Side-chain requirements for a minibinder against YybR

The binder covers a mixed surface of YybR, a putative bacterial HTH-type transcriptional regulator. The site runs from a proline-rich loop, across the adjoining strands, to a helical region bearing arginines and exposed nonpolar side chains.

Target sequence: MRIKRLDGKSGCAVEITLSVIGGLWKPLILFHLLHGKKRFMELTRLMPNTTQRMLTLQLRELEADGVIERHMFPQVPPKVEYTLTPLGKSLAPVLISLRDWGQSYRERELSNQQSEVIDA

Starting binder, 71 residues: DKEEYYETLESLKDFFMTAVMDAPDISVEGAEENLKFLEIILEQIENEELKKIQKAFVETYKAMVEAKKAQ

Here is the predicted structure of the unmutated complex.
């Protein structure tokens, strides 16, 4: 069972947030789900750098934390779909801020590399 | 057609994998419910190749359920 701290005794609630969405894969899964429901295989194609086993574990943990839902439809073709819960949707500003910061950081780093080439 | 075949196959694999990945953590009753879902899907398939594939998925999952009951 995953240990989760809810008391914030480390001095910052960021620890609580990271206990729910921390790691490389969970924020990426949640970000893709902001764009609508996804099937498992769609997520694997969007995230080719992870394994199916790791993706399954991450989805299970997000479901257990109440930020996503899984819907199974035993029809032909069958469907298994993942969506954000209302709690999961409330993470949208956080996820967008993560993306925006990352984009700015990348631009800064590319600009530094370009300046170094010119100066050399 | 060819595109519909592969889309259905991908969906069958997706559903089966979801059920398999649940199995260690759910109850025997939950596993039996997943098996029922897999059987409901099998009964609705008309394409012979897809039916053979789904039948193999059902047989595999049934064995997993039986192993779980024996614990």

At the outset, helix 1 of the binder stretches from target P77 and P78 to R60, while helix 2 lies against the target loop around P74. Each variant is built on the best design so far, the incumbent, and compared with it. All structures and effects on binding are computed rather than measured, and may be mistaken.

1. D22E lengthens an acidic side chain in helix 1 that forms a salt bridge with target R70. Predicted binding is stronger, and the variant becomes the incumbent. E22 pairs with target R60 and rests against T56, suggesting that the extra methylene helps the carboxylate reach into this basic patch. Binder D25, E33 and N34 gain contacts with target L57, M72 and R60, respectively, although binder F15 and M21 give up some of theirs.

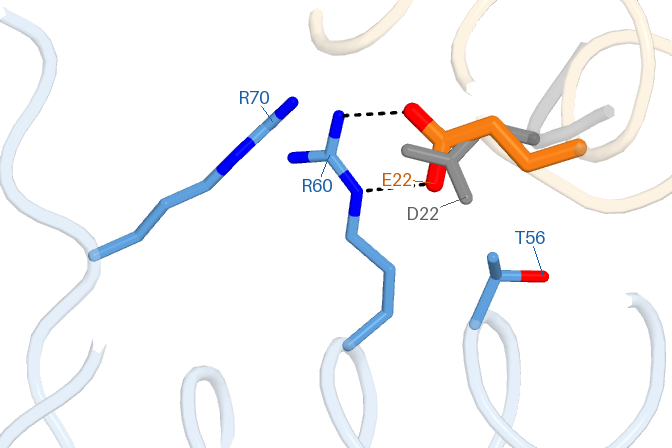
D22E near target T56, R60 and R70, with the old binder laid onto the new pose; the old side chain is gray, the new one orange and the target residues blue. These views use one predicted model apiece and draw its polar contacts as dashes; the text goes by what most predictions agree on, which may be fewer bonds.

2. F37L and Q44S alter helix 2, where F37 lies against target M72, F73, P74, P78 and V80, and Q44 hydrogen-bonds to the backbone of P74. Predicted binding is far weaker, and the binder can no longer be placed reliably. Leucine may cover too little of this nonpolar patch and serine may fall short of the backbone, but their effects cannot be separated.

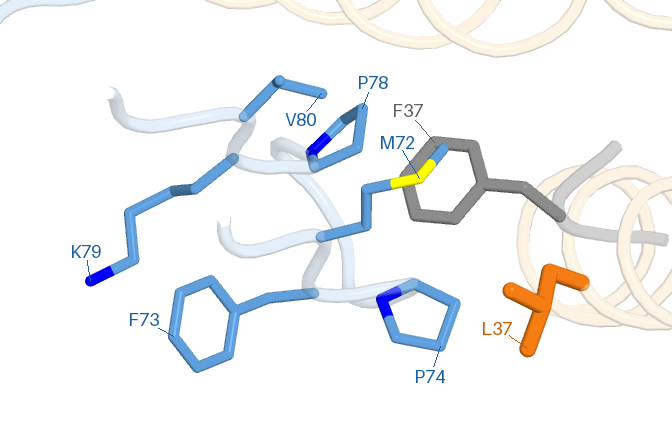
F37L among target M72, F73, P74, P78, K79 and V80.

3. L12V changes a helix 1 residue touching target P78, and I45D a loop residue touching target V76. The pair makes predicted binding much weaker, with no dependable bound arrangement. Either could be responsible: valine is shorter and less suited to a helix, while aspartate brings a charge to a nonpolar contact.

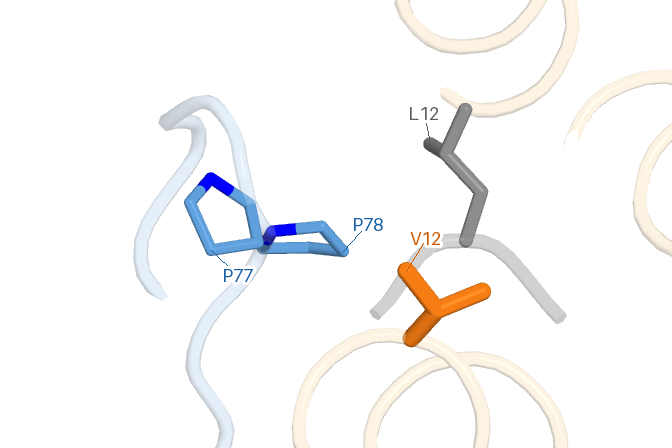
L12V beside target P77 and P78.

4. D14E and M21L both fall in helix 1, where D14 grazes target M41 and M21 now meets Q52 and R53. The result is stronger predicted binding, and both substitutions are carried forward. E14 lies against target F40 and M41, and L21 adds T56 to the existing contacts. Binder M17 and T18 also reach target F40, and M17 meets Q52, while binder E33 leaves M72. Fuller coverage around F40 plausibly explains the gain, though neither substitution can be credited alone.

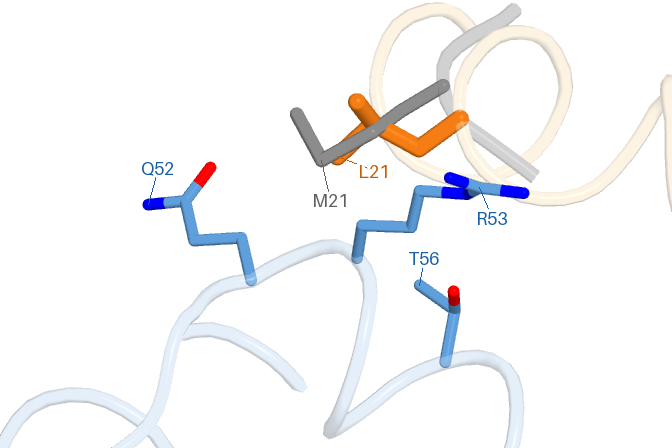
M21L with target Q52, R53 and T56.

5. S11Q and E14W replace a serine next to target P78 and the glutamate against F40 and M41. Predicted binding is far weaker. Q11 touches both P77 and P78, but W14 retains only F40, and binder M17 and T18 lose their recently gained contacts. The larger side chains may prevent helix 1 from settling closely on the target.

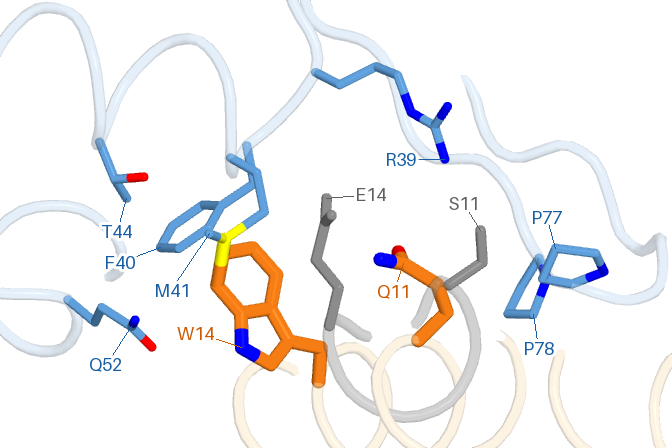
E14W and S11Q with target residues including R39, F40, M41, P77 and P78.

6. E14K reverses the charge facing target F40 and M41, while L21W enlarges the residue on Q52, R53 and T56. Predicted binding is about the same, so the incumbent stays. Both new residues keep those partners; binder M17 loses target F40 and Q52, and binder E33 regains M72. Packing may matter more than charge at position 14, although the two substitutions could also offset each other.

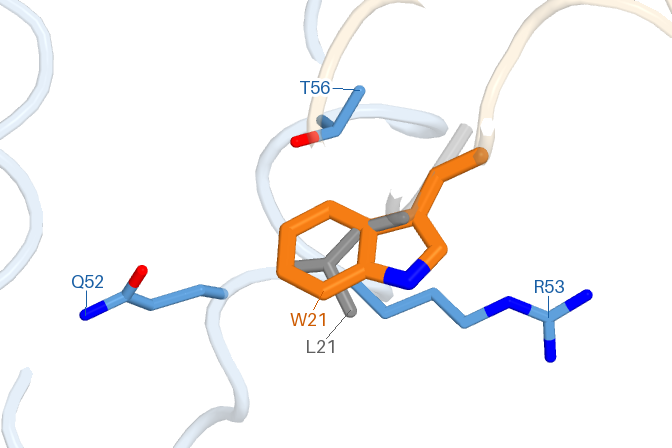
L21W alongside target Q52, R53 and T56.

7. Y6K replaces a helix 1 tyrosine that has no persistent contact with the target. There is essentially no change in predicted binding, and Y6 is retained. The lysine also stays clear of the target, as expected for a position outside the interface.

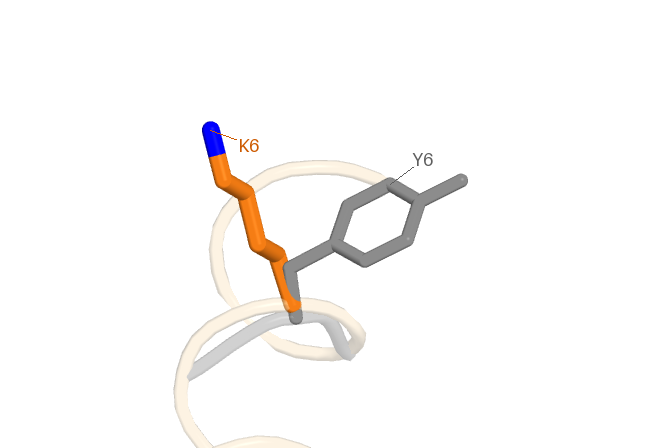
Y6K, with no target residue near enough to be drawn.

8. Q44W exchanges the helix 2 glutamine that hydrogen-bonds to the backbone of target P74. This variant is predicted to bind more weakly. The tryptophan only brushes P74 and V76, and the hydrogen bond is gone. Glancing nonpolar contact apparently cannot replace a well-placed amide.

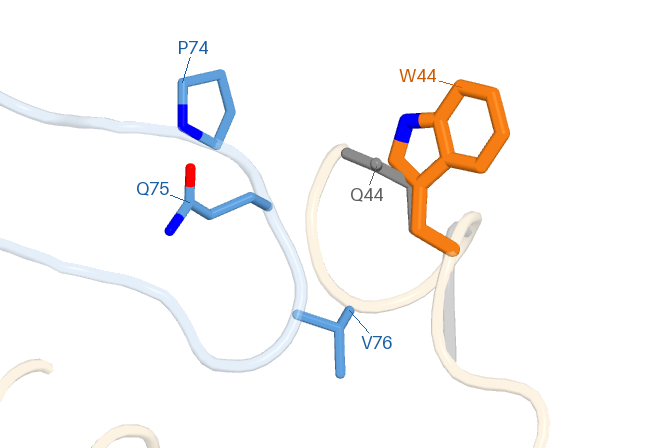
Q44W next to target P74, Q75 and V76.

9. E22A removes a carboxylate that, in the incumbent, pairs with both target R60 and R70, and I26M changes a loop residue resting on R60. Weaker predicted binding follows. A22 makes only marginal contact with T56, as does M26 with the arginines, and binder L21 loses target Q52. The missing salt bridges are a likely cause, though I26M may contribute.

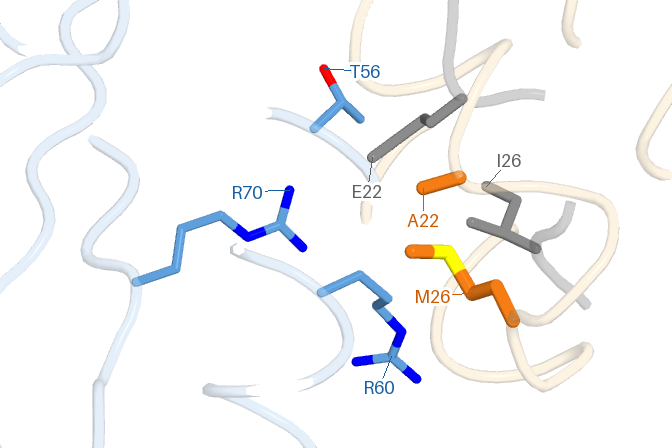
E22A and I26M near target T56, R60 and R70.

10. F37Y adds a hydroxyl to the ring that contacts target M72, F73, P74, P78 and V80. Predicted binding is weaker. The tyrosine keeps only M72 and P74, and a new hydrogen bond from binder E14 to the target M41 backbone does not make up the difference. The hydroxyl is probably hard to accommodate in this close, nonpolar setting.

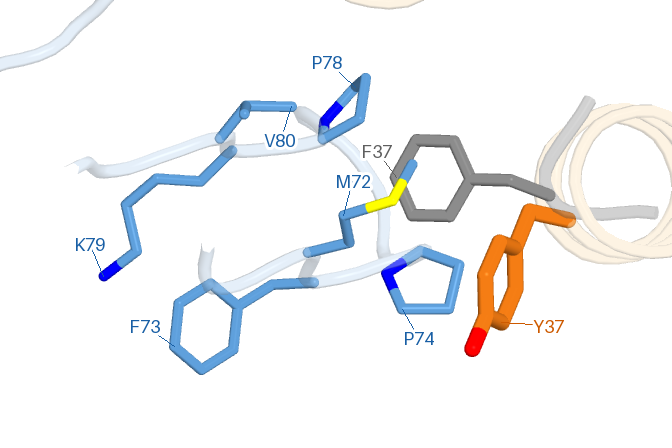
F37Y among target M72, F73, P74, P78, K79 and V80.

11. L12Y is combined with F37Y, altering the leucine on target P78 and the phenylalanine on the surrounding nonpolar patch. Here predicted binding is far weaker, and no trustworthy pose emerges. Because F37Y alone costs less, L12Y appears to add to the damage, perhaps by crowding the target loop.

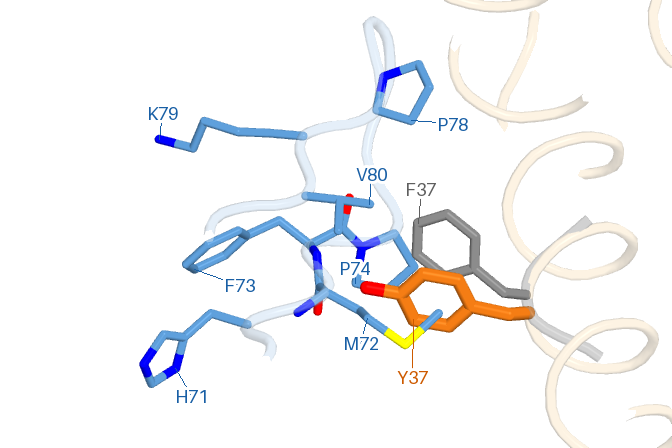
F37Y, with the variant laid onto the earlier design's pose, near target residues including M72, F73, P74, P78 and V80.

12. L21Q and I26K put polar side chains in place of the leucine on target Q52, R53 and T56 and the isoleucine on R60. Predicted binding becomes much weaker. The binder shifts, leaving Q21 against T56 and R60 and K26 without a lasting partner. Binder F15 gains contacts around the proline-rich loop, but E14 loses target M41, and M17 loses F40 and Q52. Reduced nonpolar packing and a lysine near target arginines could each unsettle the pose.

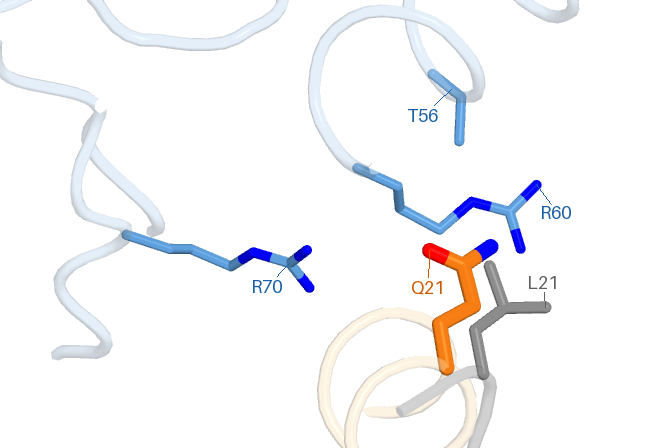
L21Q with target T56, R60 and R70, the old binder laid onto the new pose.

13. E7D shortens a helix 1 residue that touches target P77. Predicted binding is virtually unchanged, and the substitution is not kept. D7 makes no sustained contact, and binder E14 loses its contact with target F40, which suggests that neither interaction is essential.

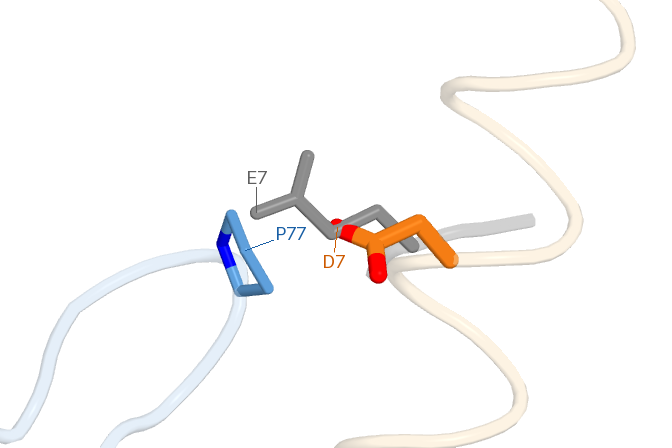
E7D beside target P77.

14. L12M and T18V modify helix 1, where L12 contacts target P78 and T18 contacts F40 and T56. Together they give stronger predicted binding, making this variant the incumbent. M12 stays on P78 and V18 keeps only F40; binder E14 gains a hydrogen bond to the target M41 backbone, while binder I45 loosens from V76. Exchanging a hydroxyl for a methyl may suit the F40 ring, and flexible methionine may adapt well to P78, but neither substitution is tested alone.

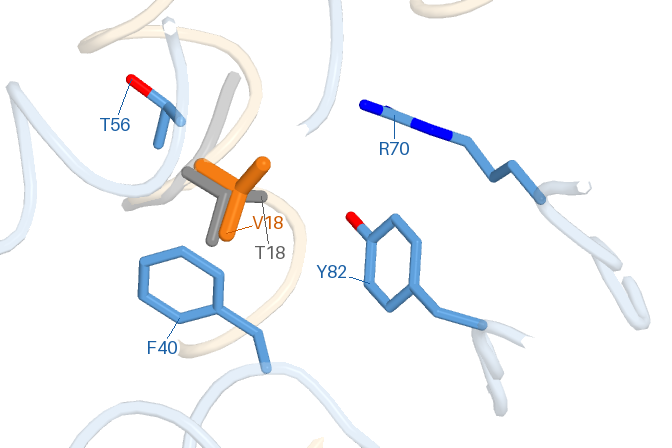
T18V with target F40, T56, R70 and Y82.

15. S11G removes a side chain that hydrogen-bonds to target R39 and touches P78, while I45L alters a residue in faint contact with V76. The variant has far weaker predicted binding, and its position on the target is uncertain. Glycine could cost both the hydrogen bond and helix stability, although a role for I45L cannot be excluded.

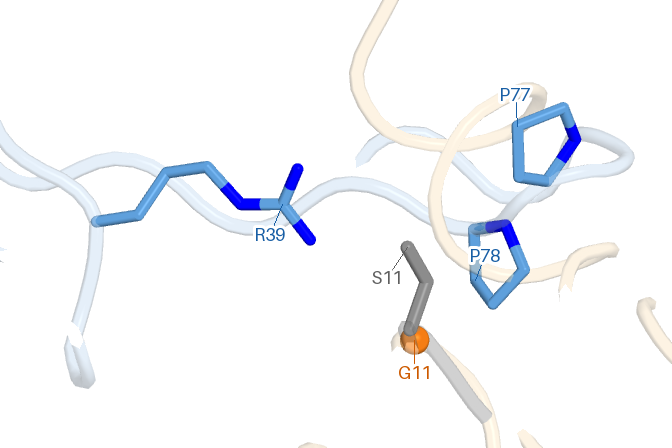
S11G near target R39, P77 and P78, with the variant laid onto the earlier design's pose.

16. E22L replaces the glutamate bridging target R60 and R70, and I40K the helix 2 isoleucine on P74. Predicted binding is much weaker. The pose moves, with L22 against T56 and K40 still on P74. Binder M17 and L21 both lose target Q52, and L21 loses its backbone hydrogen bond to R53. As in variant 9, the loss of charge pairing is a plausible cause, but it is not isolated.

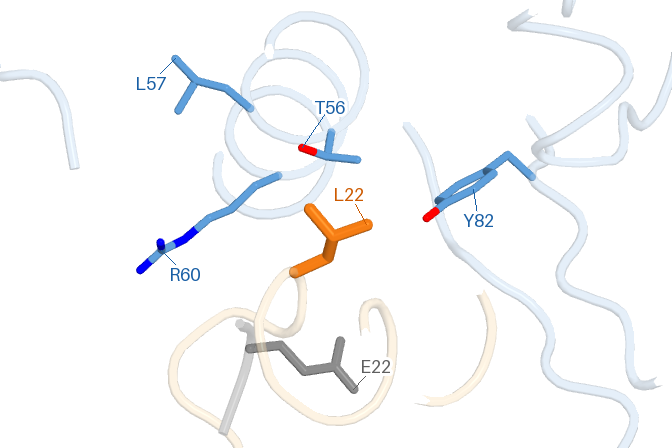
E22L with target T56, L57, R60 and Y82, the old binder laid onto the new pose.

The best design is variant 14, which carries L12M, D14E, T18V, M21L and D22E. Its predicted binding is far stronger than that of the starting design, and its interface is modelled with confidence.

Final binder: DKEEYYETLESMKEFFMVAVLEAPDISVEGAEENLKFLEIILEQIENEELKKIQKAFVETYKAMVEAKKAQ

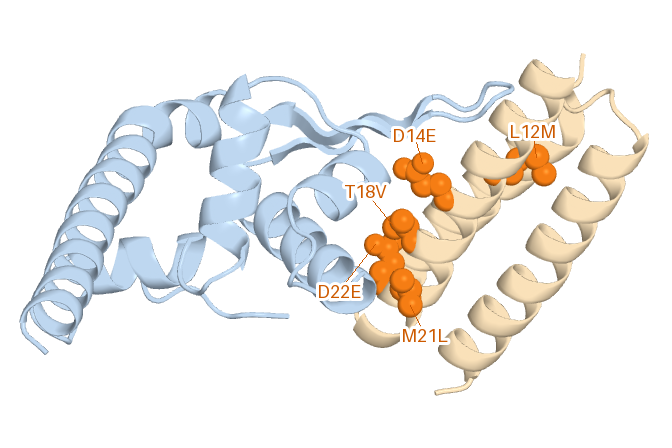
The final complex, with the target pale blue, the binder pale orange and the side chains that differ from the start as orange spheres.

At the target's proline-rich loop and adjoining strands, the predictions favor phenylalanine at binder position 37 and a hydrogen-bonding glutamine at 44, each supported by a single substitution. Nonpolar M12, F15, I40 and I41 complete this part of the binder, with a small polar serine at 11 reaching target R39. At the basic patch, they favor glutamate at 22, long enough to pair with target R60 and R70, while binder D25 pairs with R53. Around target F40, M41 and T56, the evidence comes from paired substitutions and points to a long, flexible residue at 14 and nonpolar residues at 18 and 21. Binder positions 6 and 7 appear tolerant.

The predictions disfavor a hydroxyl on the ring at 37, tryptophan at 44 and, at least alongside F37Y, tyrosine at 12. Less certainly, they argue against removing the charge at 22, replacing the serine at 11, or making positions 21 and 26 polar together.